# Substitutions in a nanobody designed against ribose-5-phosphate isomerase A

The target was ribose-5-phosphate isomerase A from Pyrococcus horikoshii: MNVEEMKKIAAKEALKFIEDDMVIGLGTGSTTAYFIKLLGEKLKRGEISDIVGVPTSYQAKLLAIEHDIPIASLDQVDAIDVAVDGADEVDPNLNLIKGRGAALTMEKIIEYRAGTFIVLVDERKLVDYLCQKMPVPIEVIPQAWKAIIEELSIFNAKAELRMGVNKDGPVITDNGNFIIDAKFPRIDDPLDMEIELNTIPGVIENGIFADIADIVIVGTREGVKKLER

The starting nanobody, numbered sequentially along the chain, was: QVQLVETGGGLVQPGGSLRLSCTASGFTFRYTDMYWVRQAPGKGLEWLSEIELGSKYISYADSVKGRFTISRDNAKNTLYLQMNSLQPDDTAVYFCAKENPYGAGTEFGIEYWGQGTQVTVSS

A model of the two together, with the target as the first chain:
């Protein structure tokens, strides 16, 4: 079973948590893309009804539109019943690194508020500790990028401004901001680091999602595995 | 700008070996999962192999398992494919590719963006 098949089986398992009349947070990235497609198919077949999606990004919004999923903005709904999204790393306590798709700010806002936050990953994303493989993405006010990189060096981080692909200059998030990718040697206390990074003036949000995931669905070579808090 | 430059192709006899290289720039190679795919004349793309950023998870298509070995050197931003026991059916253009974190709009959920390198297996 290759990685794309592992992503698909994780997405299929997440559909079991979707019921009629739900408001659903729609995550960003390739694994969540399979979930959005399958959700749209289930809606078209009449197997579920009266759902509304709240997208975490323009990518999620456009994909939901493509698959005829009704959407709403966060300020048009009273609550989010379930949110479904991917992650870049998952530690043994179900803390996450997210933001490789540069959507971490709206992802955190929506997913933090969800009644149940379900995370979809393949087995490669399981790590022994956060920042073992991936940097922490940090969304920052553009003019502050240099000052924040300097501040991060005090934390022993190797920090880089994320540069665009097929666009000259830095990545611009859906919110109009820059992304700094910060590689720390090790993150022993994810919640404390999440809070500490957000104290730096000019930081909008960071990619550490500590203590908010309820269920992690893992696509493996041998099938689906669920990790719960 | 993302660039992937494949080299190392050529003409080889059946049973021979080749080592392909892919030099990457324009993205953070050490944080990116990488792939090899190929396209034989008149056929669609065939996924061959993948290697995750830390080299702990490696997989191969059944058609090449045991004959091909994927590896990477993150310090040199270079991806490799060692091809042994080559047969005429391995004749194709070989492309390296990087993962597409957004997933939509790409075959196999990956980006393939080099011009490729031709491998021809013939006596």
């Amino acid at each position: 079973m290759n990685v794309e098949e592992m992503k698909k089986i994780a997405a299929k398992e997440a559909l079991k948590f979707i019921e009629d009349d739900m408001v659903i947070g729609l995550g960003t990235g390739s694994t969540t893309a399979y979930f959005i497609k399958l959700l749209g198919e289930k809606l078209k077949r009449g197997e579920i009804s009266d759902i509304v999606g709240v997208p975490t990004s323009y990518q999620a919004k456009l994909l939901a539109i493509e698959h005829d999923i009704p959407i709403a903005s966060l300020d048009q709904v009273d609550a989010i019943d379930v949110a479904v999204d991917g992650a870049d790393e998952v530690d043994p306590n179900l803390n996450l690194i997210k933001g490789r798709g540069a959507a971490l700010t709206m992802e955190k806002i929506i997913e933090y508020r969800a009644g149940t936050f379900i995370v979809l990953v393949d087995e490669r994303k399981l790590v022994d500790y956060l920042c073992q493989k991936m940097p922490v993405p940090i969304e920052v006010i553009p003019q502050a990028w240099k000052a924040i990189i300097e501040e991060l060096s005090i934390f022993n981080a190797k920090a880089e401004l994320r540069m665009g692909v097929n666009k000259d200059g830095p990545v611009i998030t859906d919110n109009g901001n820059f992304i700094i990718d910060a590689k720390f040697p090790r993150i022993d206390d994810p919640l404390d680091m999440e809070i500490e990074l957000n104290t730096i003036p000019g930081v909008i949000e960071n990619g550490i999602f500590a203590d908010i995931a309820d269920i992690v669905i893992v696509g493996t070579r041998e099938g689906v595995k669920k990790l719960e808090r | 700008q993302v660039q992937l430059v494949e080299t190392g192709g050529g003409l080889v006899q059946p049973g021979g070996s080749l080592r392909l290289s892919c030099t990457a720039s324009g993205f953070t190679f050490r944080y990116t999962d990488m792939y090899w795919v190929r396209q034989a004349p008149g056929k669609g793309l065939e996924w061959l192999s993948e290697i995750e950023l830390g080299s702990k998870y490696i997989s191969y298509a059944d058609s090449v398992k045991g004959r091909f070995t994927i590896s990477r050197d993150n310090a040199k931003n270079t991806l490799y494919l060692q091809m042994n026991s080559l047969q005429p059916d391995d004749t194709a253009v070989y492309f390296c590719a990087k993962e597409n974190p957004y997933g939509a709009g790409t075959e196999f959920g990956i980006e393939y963006w080099g011009q490729g390198t031709q491998v021809t297996v013939s006596s």

All structures and binding effects described here were predicted by computation, and none was measured.

1. The first round changed A to V at position 104 and T to G at position 106, in the binder's CDR3. Neither original residue had steady contact with the target. Following these substitutions, the binder was predicted to bind more weakly, so the starting design remained the parent sequence. The variant could not be placed reliably on the target, leaving the loss unexplained.

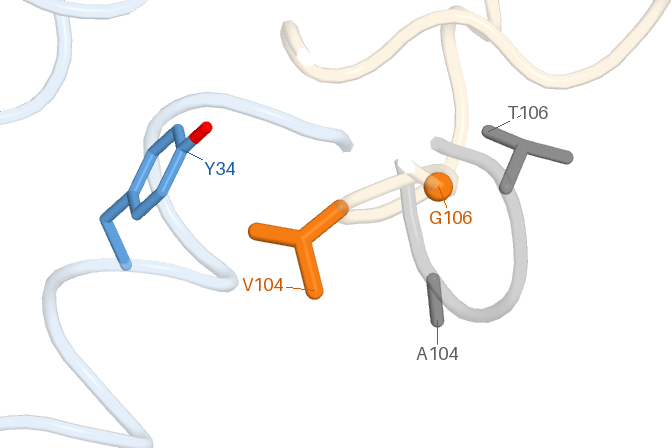
Binder substitutions A to V at 104 and T to G at 106 near target Y34, with old side chains gray, new ones orange and target residues blue. Only one of the repeated predictions is pictured each time, with dashes for its possible hydrogen bonds; the description keeps to bonds found in a majority of the models.

2. This round changed R to K at position 30 in CDR1, plus E to Y at 99 and Y to D at 102 in CDR3. Binder R30 and E99 had formed salt bridges with target E160 and R100, respectively, while Y102 had packed against and hydrogen-bonded to target Q59 and G101. The predicted effect on binding was negative, and the parent sequence stayed. No dependable pose emerged; losing the acid opposite R100 may have contributed.

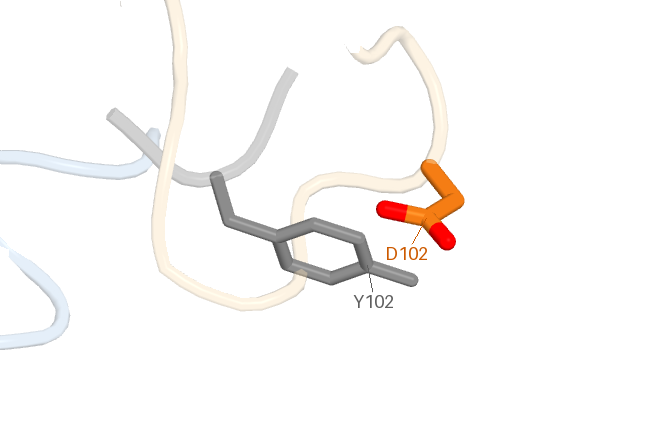
Y to D at binder position 102, with the old binder overlaid on the new pose and no target residue near enough to draw.

3. The substitutions were Y to L at position 31 (CDR1), L to W at 53 (CDR2) and Y to N at 102 (CDR3). Y31 had rested against target M134 and P135, with a backbone hydrogen bond to R100. L53 had touched target K133 and M134, and Y102 target Q59 and G101. When these changes were modeled, the complex was destabilized, and they were dropped. The pose was uncertain, though removing both tyrosines plausibly cost packing surface.

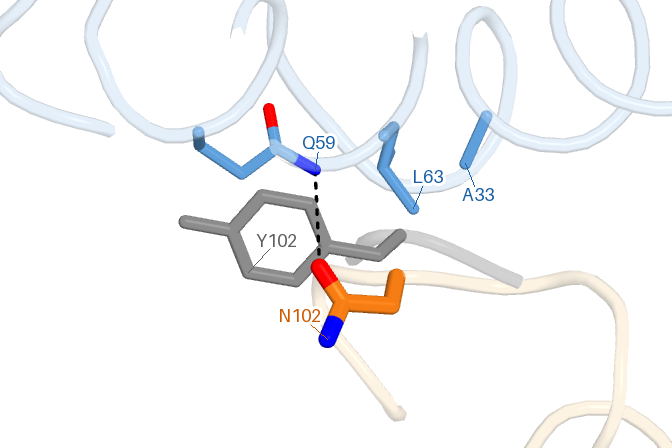
Y to N at binder position 102 near target A33, Q59 and L63, with the old binder overlaid on the new pose.

4. In CDR2, this round changed L to Q at position 53 and I to Y at 58. L53 had lain against target K133 and M134, and the I58 backbone had hydrogen-bonded to target R221. Predicted binding became neither stronger nor weaker, so the parent sequence stayed. Both new residues preserved those contacts, suggesting some side-chain tolerance. Added contacts elsewhere, with target R100 and V3, brought no net gain.

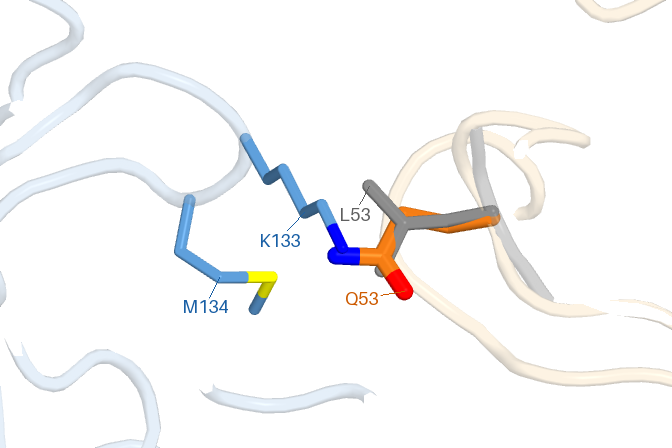
L to Q at binder position 53, with target K133 and M134.

5. Next came N to H at position 100 and G to T at 103, both CDR3 residues that had only grazed target S30. The variant was predicted to underperform the parent sequence and was discarded. Its placement was unreliable. Glycine permits backbone angles that threonine disfavors, so the loop's shape may have suffered, although neither substitution was tested alone.

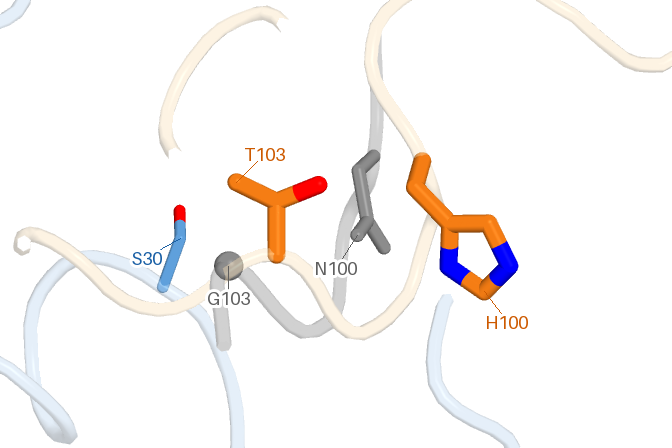
G to T at binder position 103 and N to H at 100, with target S30.

6. This round changed R to K at position 30 in CDR1, with E to D at 52 and Y to F at 57 in CDR2. R30 and E52 had formed salt bridges with target E160 and K133, respectively, and Y57 had packed against target E123 and R124. Following these substitutions, predicted binding was weaker, and the parent sequence was retained. No trustworthy pose showed why this chemically conservative combination was costly.

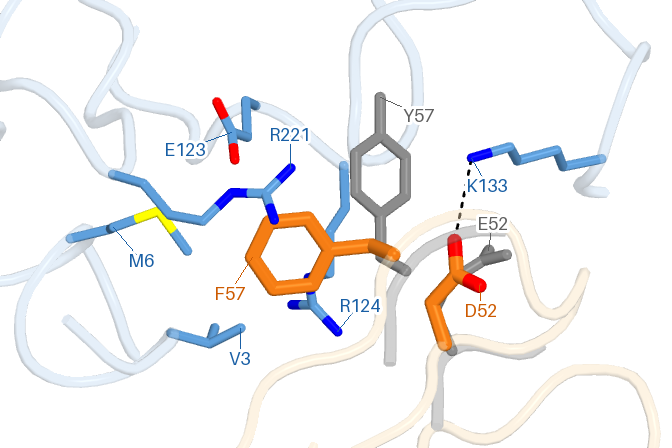
Y to F at binder position 57 and E to D at 52, with target residues including E123, R124, K133 and R221.

7. The substitutions were G to T at position 54 and K to S at 56, in CDR2. G54 had lacked a steady partner, and K56 had only brushed target Q132. The predicted effect on binding was positive, and this variant became the parent sequence. T54 packed against target K133, S56 hydrogen-bonded to it, and binder Y57 gained contact with target M6. Small hydroxyl side chains probably suited K133, and removing a nearby positive charge may also have helped.

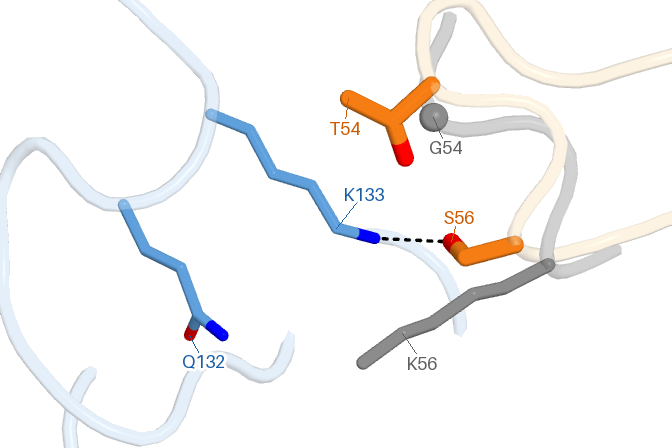
K to S at binder position 56 and G to T at 54, with target Q132 and K133.

8. This round changed D to S at position 33 in CDR1, with E to D at 52 and L to V at 53 in CDR2. D33 had formed a salt bridge with target R124, and E52 with target K133 while touching both; L53 had contacted target K133 and M134. When these substitutions were modeled, the complex was stabilized, and all were carried forward. S33 hydrogen-bonded to R124, D52 kept the K133 bridge, and V53 kept the leucine's partners. Binder E99 gained a bridge to R124, while Y57 lost target M6. The smaller side chains may together have allowed a better fit.

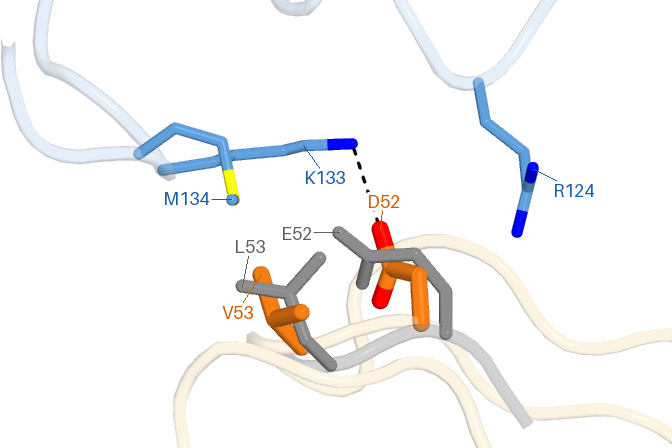
E to D at binder position 52 and L to V at 53, with target R124, K133 and M134.

9. CDR3 received N to S at position 100, Y to S at 102 and A to V at 104. N100 had grazed target S30, Y102 had packed against target G101 with a backbone hydrogen bond to Q59, and A104 had lacked steady contact. The predicted effect was slightly weaker binding, and the parent sequence stayed. S100 had no steady partner, S102 only brushed target G29 and S30, and V104 skimmed target A33 and Q59. Binder Y31 and Y57 also lost hydrogen bonds, and these losses perhaps outweighed new contacts elsewhere.

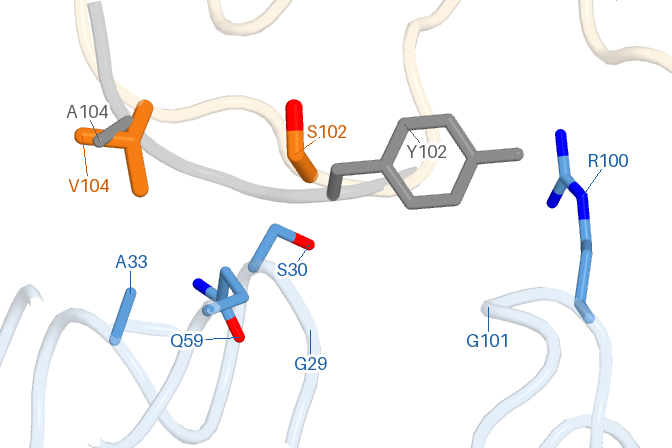
Y to S at binder position 102 and A to V at 104, with target G29, S30, A33, Q59, R100 and G101.

10. This round paired A to V at position 104 with I to V at 110. Neither CDR3 residue had touched the target consistently. The variant matched the parent sequence in predicted binding and was not adopted. V104 packed against A33 and Y34 on a target helix, while V110 still had no steady partner. The added packing was apparently either too modest to matter or offset by the other substitution.

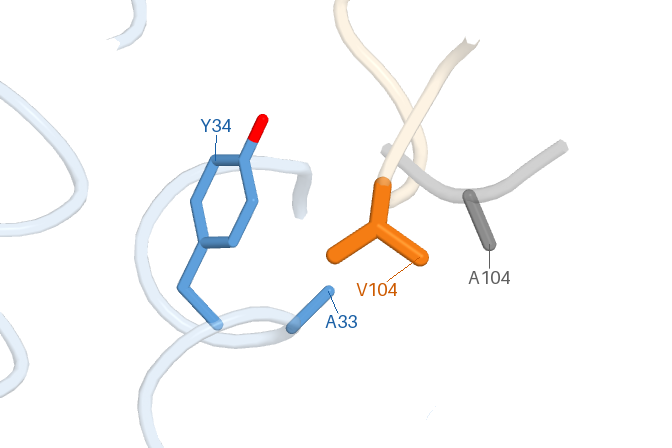
A to V at binder position 104, with target A33 and Y34.

11. The substitutions were S back to D at position 33 (CDR1) and P to Q at 101 (CDR3). S33 had hydrogen-bonded to target R124; P101 had bonded backbone to backbone with target S30 and leaned on target R100. Following these changes, the binder was predicted to bind about as strongly as before, and neither was kept. D33 restored its R124 salt bridge, and Q101 retained proline's contacts while hydrogen-bonding to the R100 backbone. Binder E99 lost its own R124 bridge, however, suggesting that contacts were merely traded.

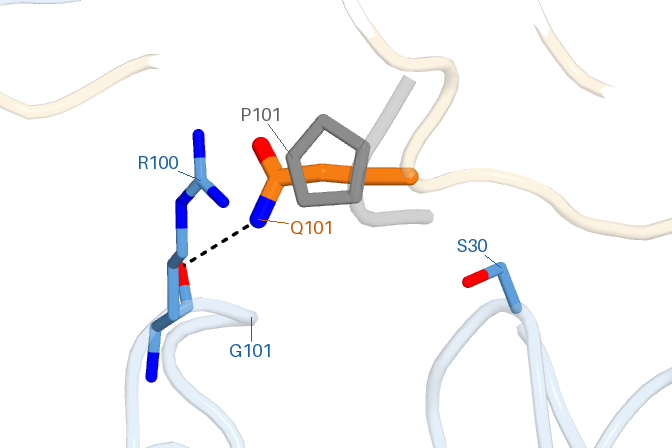
P to Q at binder position 101, with target S30, R100 and G101.

12. This round changed E to Y at position 50 in CDR2, plus P to E at 101 and G to Y at 109 in CDR3. E50 had touched target V3, P101 had engaged target S30 and R100, and G109 had grazed target E4. The predicted effect on binding was neutral, leaving the parent sequence unchanged. Y50 kept V3 and hydrogen-bonded to target R124; E101 kept S30 and formed salt bridges with target R124 and K125; Y109 found no steady partner. Lost hydrogen bonds from binder Y31, S33 and Y57, and repulsion between binder E99 and target E4, may have canceled the gains.

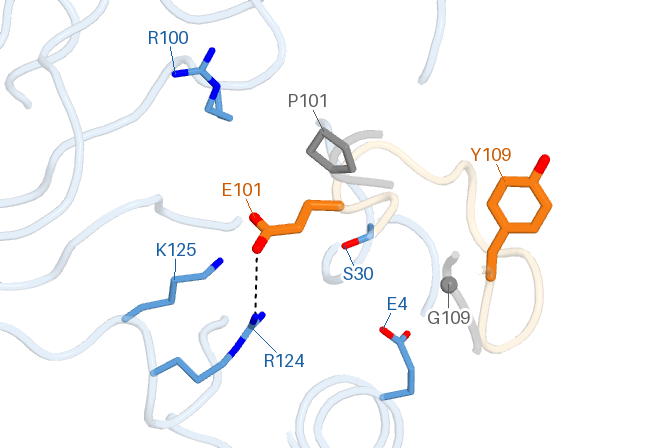
P to E at binder position 101 and G to Y at 109, with target E4, S30, R100, R124 and K125.

13. CDR3 received N to I at position 100, Y to E at 102 and F to T at 108. N100 had brushed target S30, Y102 had engaged target Q59 and G101, and F108 had skimmed target N2 and E4. When these substitutions were modeled, the complex was about equally stable, and the parent sequence stayed. I100 lacked steady contact, E102 packed against target G29 and S30 and hydrogen-bonded to S30, and T108 met target Y34. These contacts possibly compensated for those lost by binder Y31 and P101.

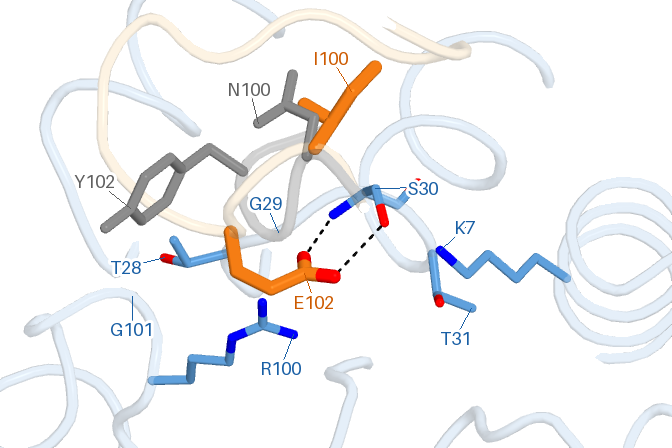
Y to E at binder position 102 and N to I at 100, with target residues including G29, S30, R100 and G101.

14. This round changed A to V at position 104, T to G at 106 and E to D at 111, all CDR3 sites without steady target contact. The predicted effect was stronger binding, and the variant became the parent sequence. V104 lay against target A33 and Y34, a suitable surface for a small hydrophobic group, while G106 and D111 had no steady partners. Contacts alone did not explain the gain, since the same packing appeared in round 10. The first two substitutions had fared worse in round 1, so D111 or the intervening changes probably mattered.

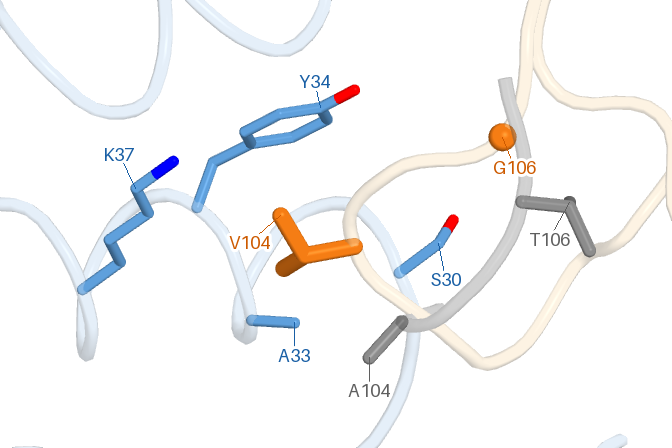
A to V at binder position 104 and T to G at 106, with target S30, A33, Y34 and K37.

15. The substitutions were F to Y at position 27 (CDR1) and P to Y at 101 (CDR3). F27 had lacked steady contact, while P101 had made backbone hydrogen bonds with target S30 and rested on target R100. The variant was predicted to underperform the parent sequence and was discarded. Y27 only grazed target V165. Y101 still touched R100, but both it and binder Y102 lacked the earlier S30 bonds. Since glutamine and glutamate had been tolerated at 101, the bulky ring may have displaced the loop.

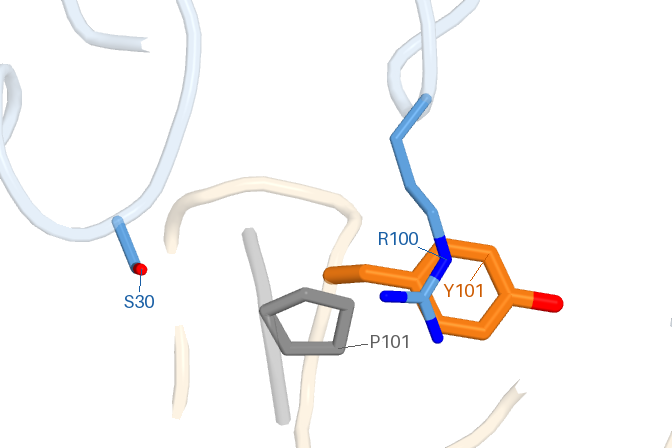
P to Y at binder position 101, with target S30 and R100.

The best design came from round 14 and combined the substitutions of rounds 7, 8 and 14. It was predicted to bind far better than the starting nanobody, with moderate confidence in its modeled interface.

Its sequence was: QVQLVETGGGLVQPGGSLRLSCTASGFTFRYTSMYWVRQAPGKGLEWLSEIDVTSSYISYADSVKGRFTISRDNAKNTLYLQMNSLQPDDTAVYFCAKENPYGVGGEFGIDYWGQGTQVTVSS

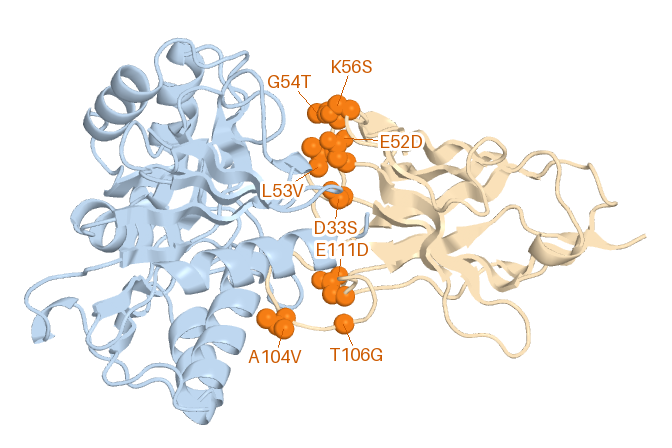
The whole final complex, with the target pale blue, the binder pale orange and side chains differing from the start as orange spheres.

For this target, the predictions favored acidic and small polar binder residues opposite its basic side chains: D52, T54 and S56 around target K133, S33 beside target R124, and E99 bridging target R100 and R124. Binder E50 also paired with R124, and binder R30 with target E160. Packing came from binder tyrosines at 31 (target M134 and P135) and 57 (target E123, R124 and R221), and compact valines at 53 (target K133 and M134) and 104 (target A33 and Y34).

In CDR3, the predictions favored keeping hydrogen bonds to target S30, supplied in the best design by the backbones of P101 and Y102. They disfavored combinations containing tyrosine at 99 or 101, a short polar residue at 102, threonine at 103 or lysine at 30. Because every round changed several residues, these preferences applied to combinations and remained tentative for any single position.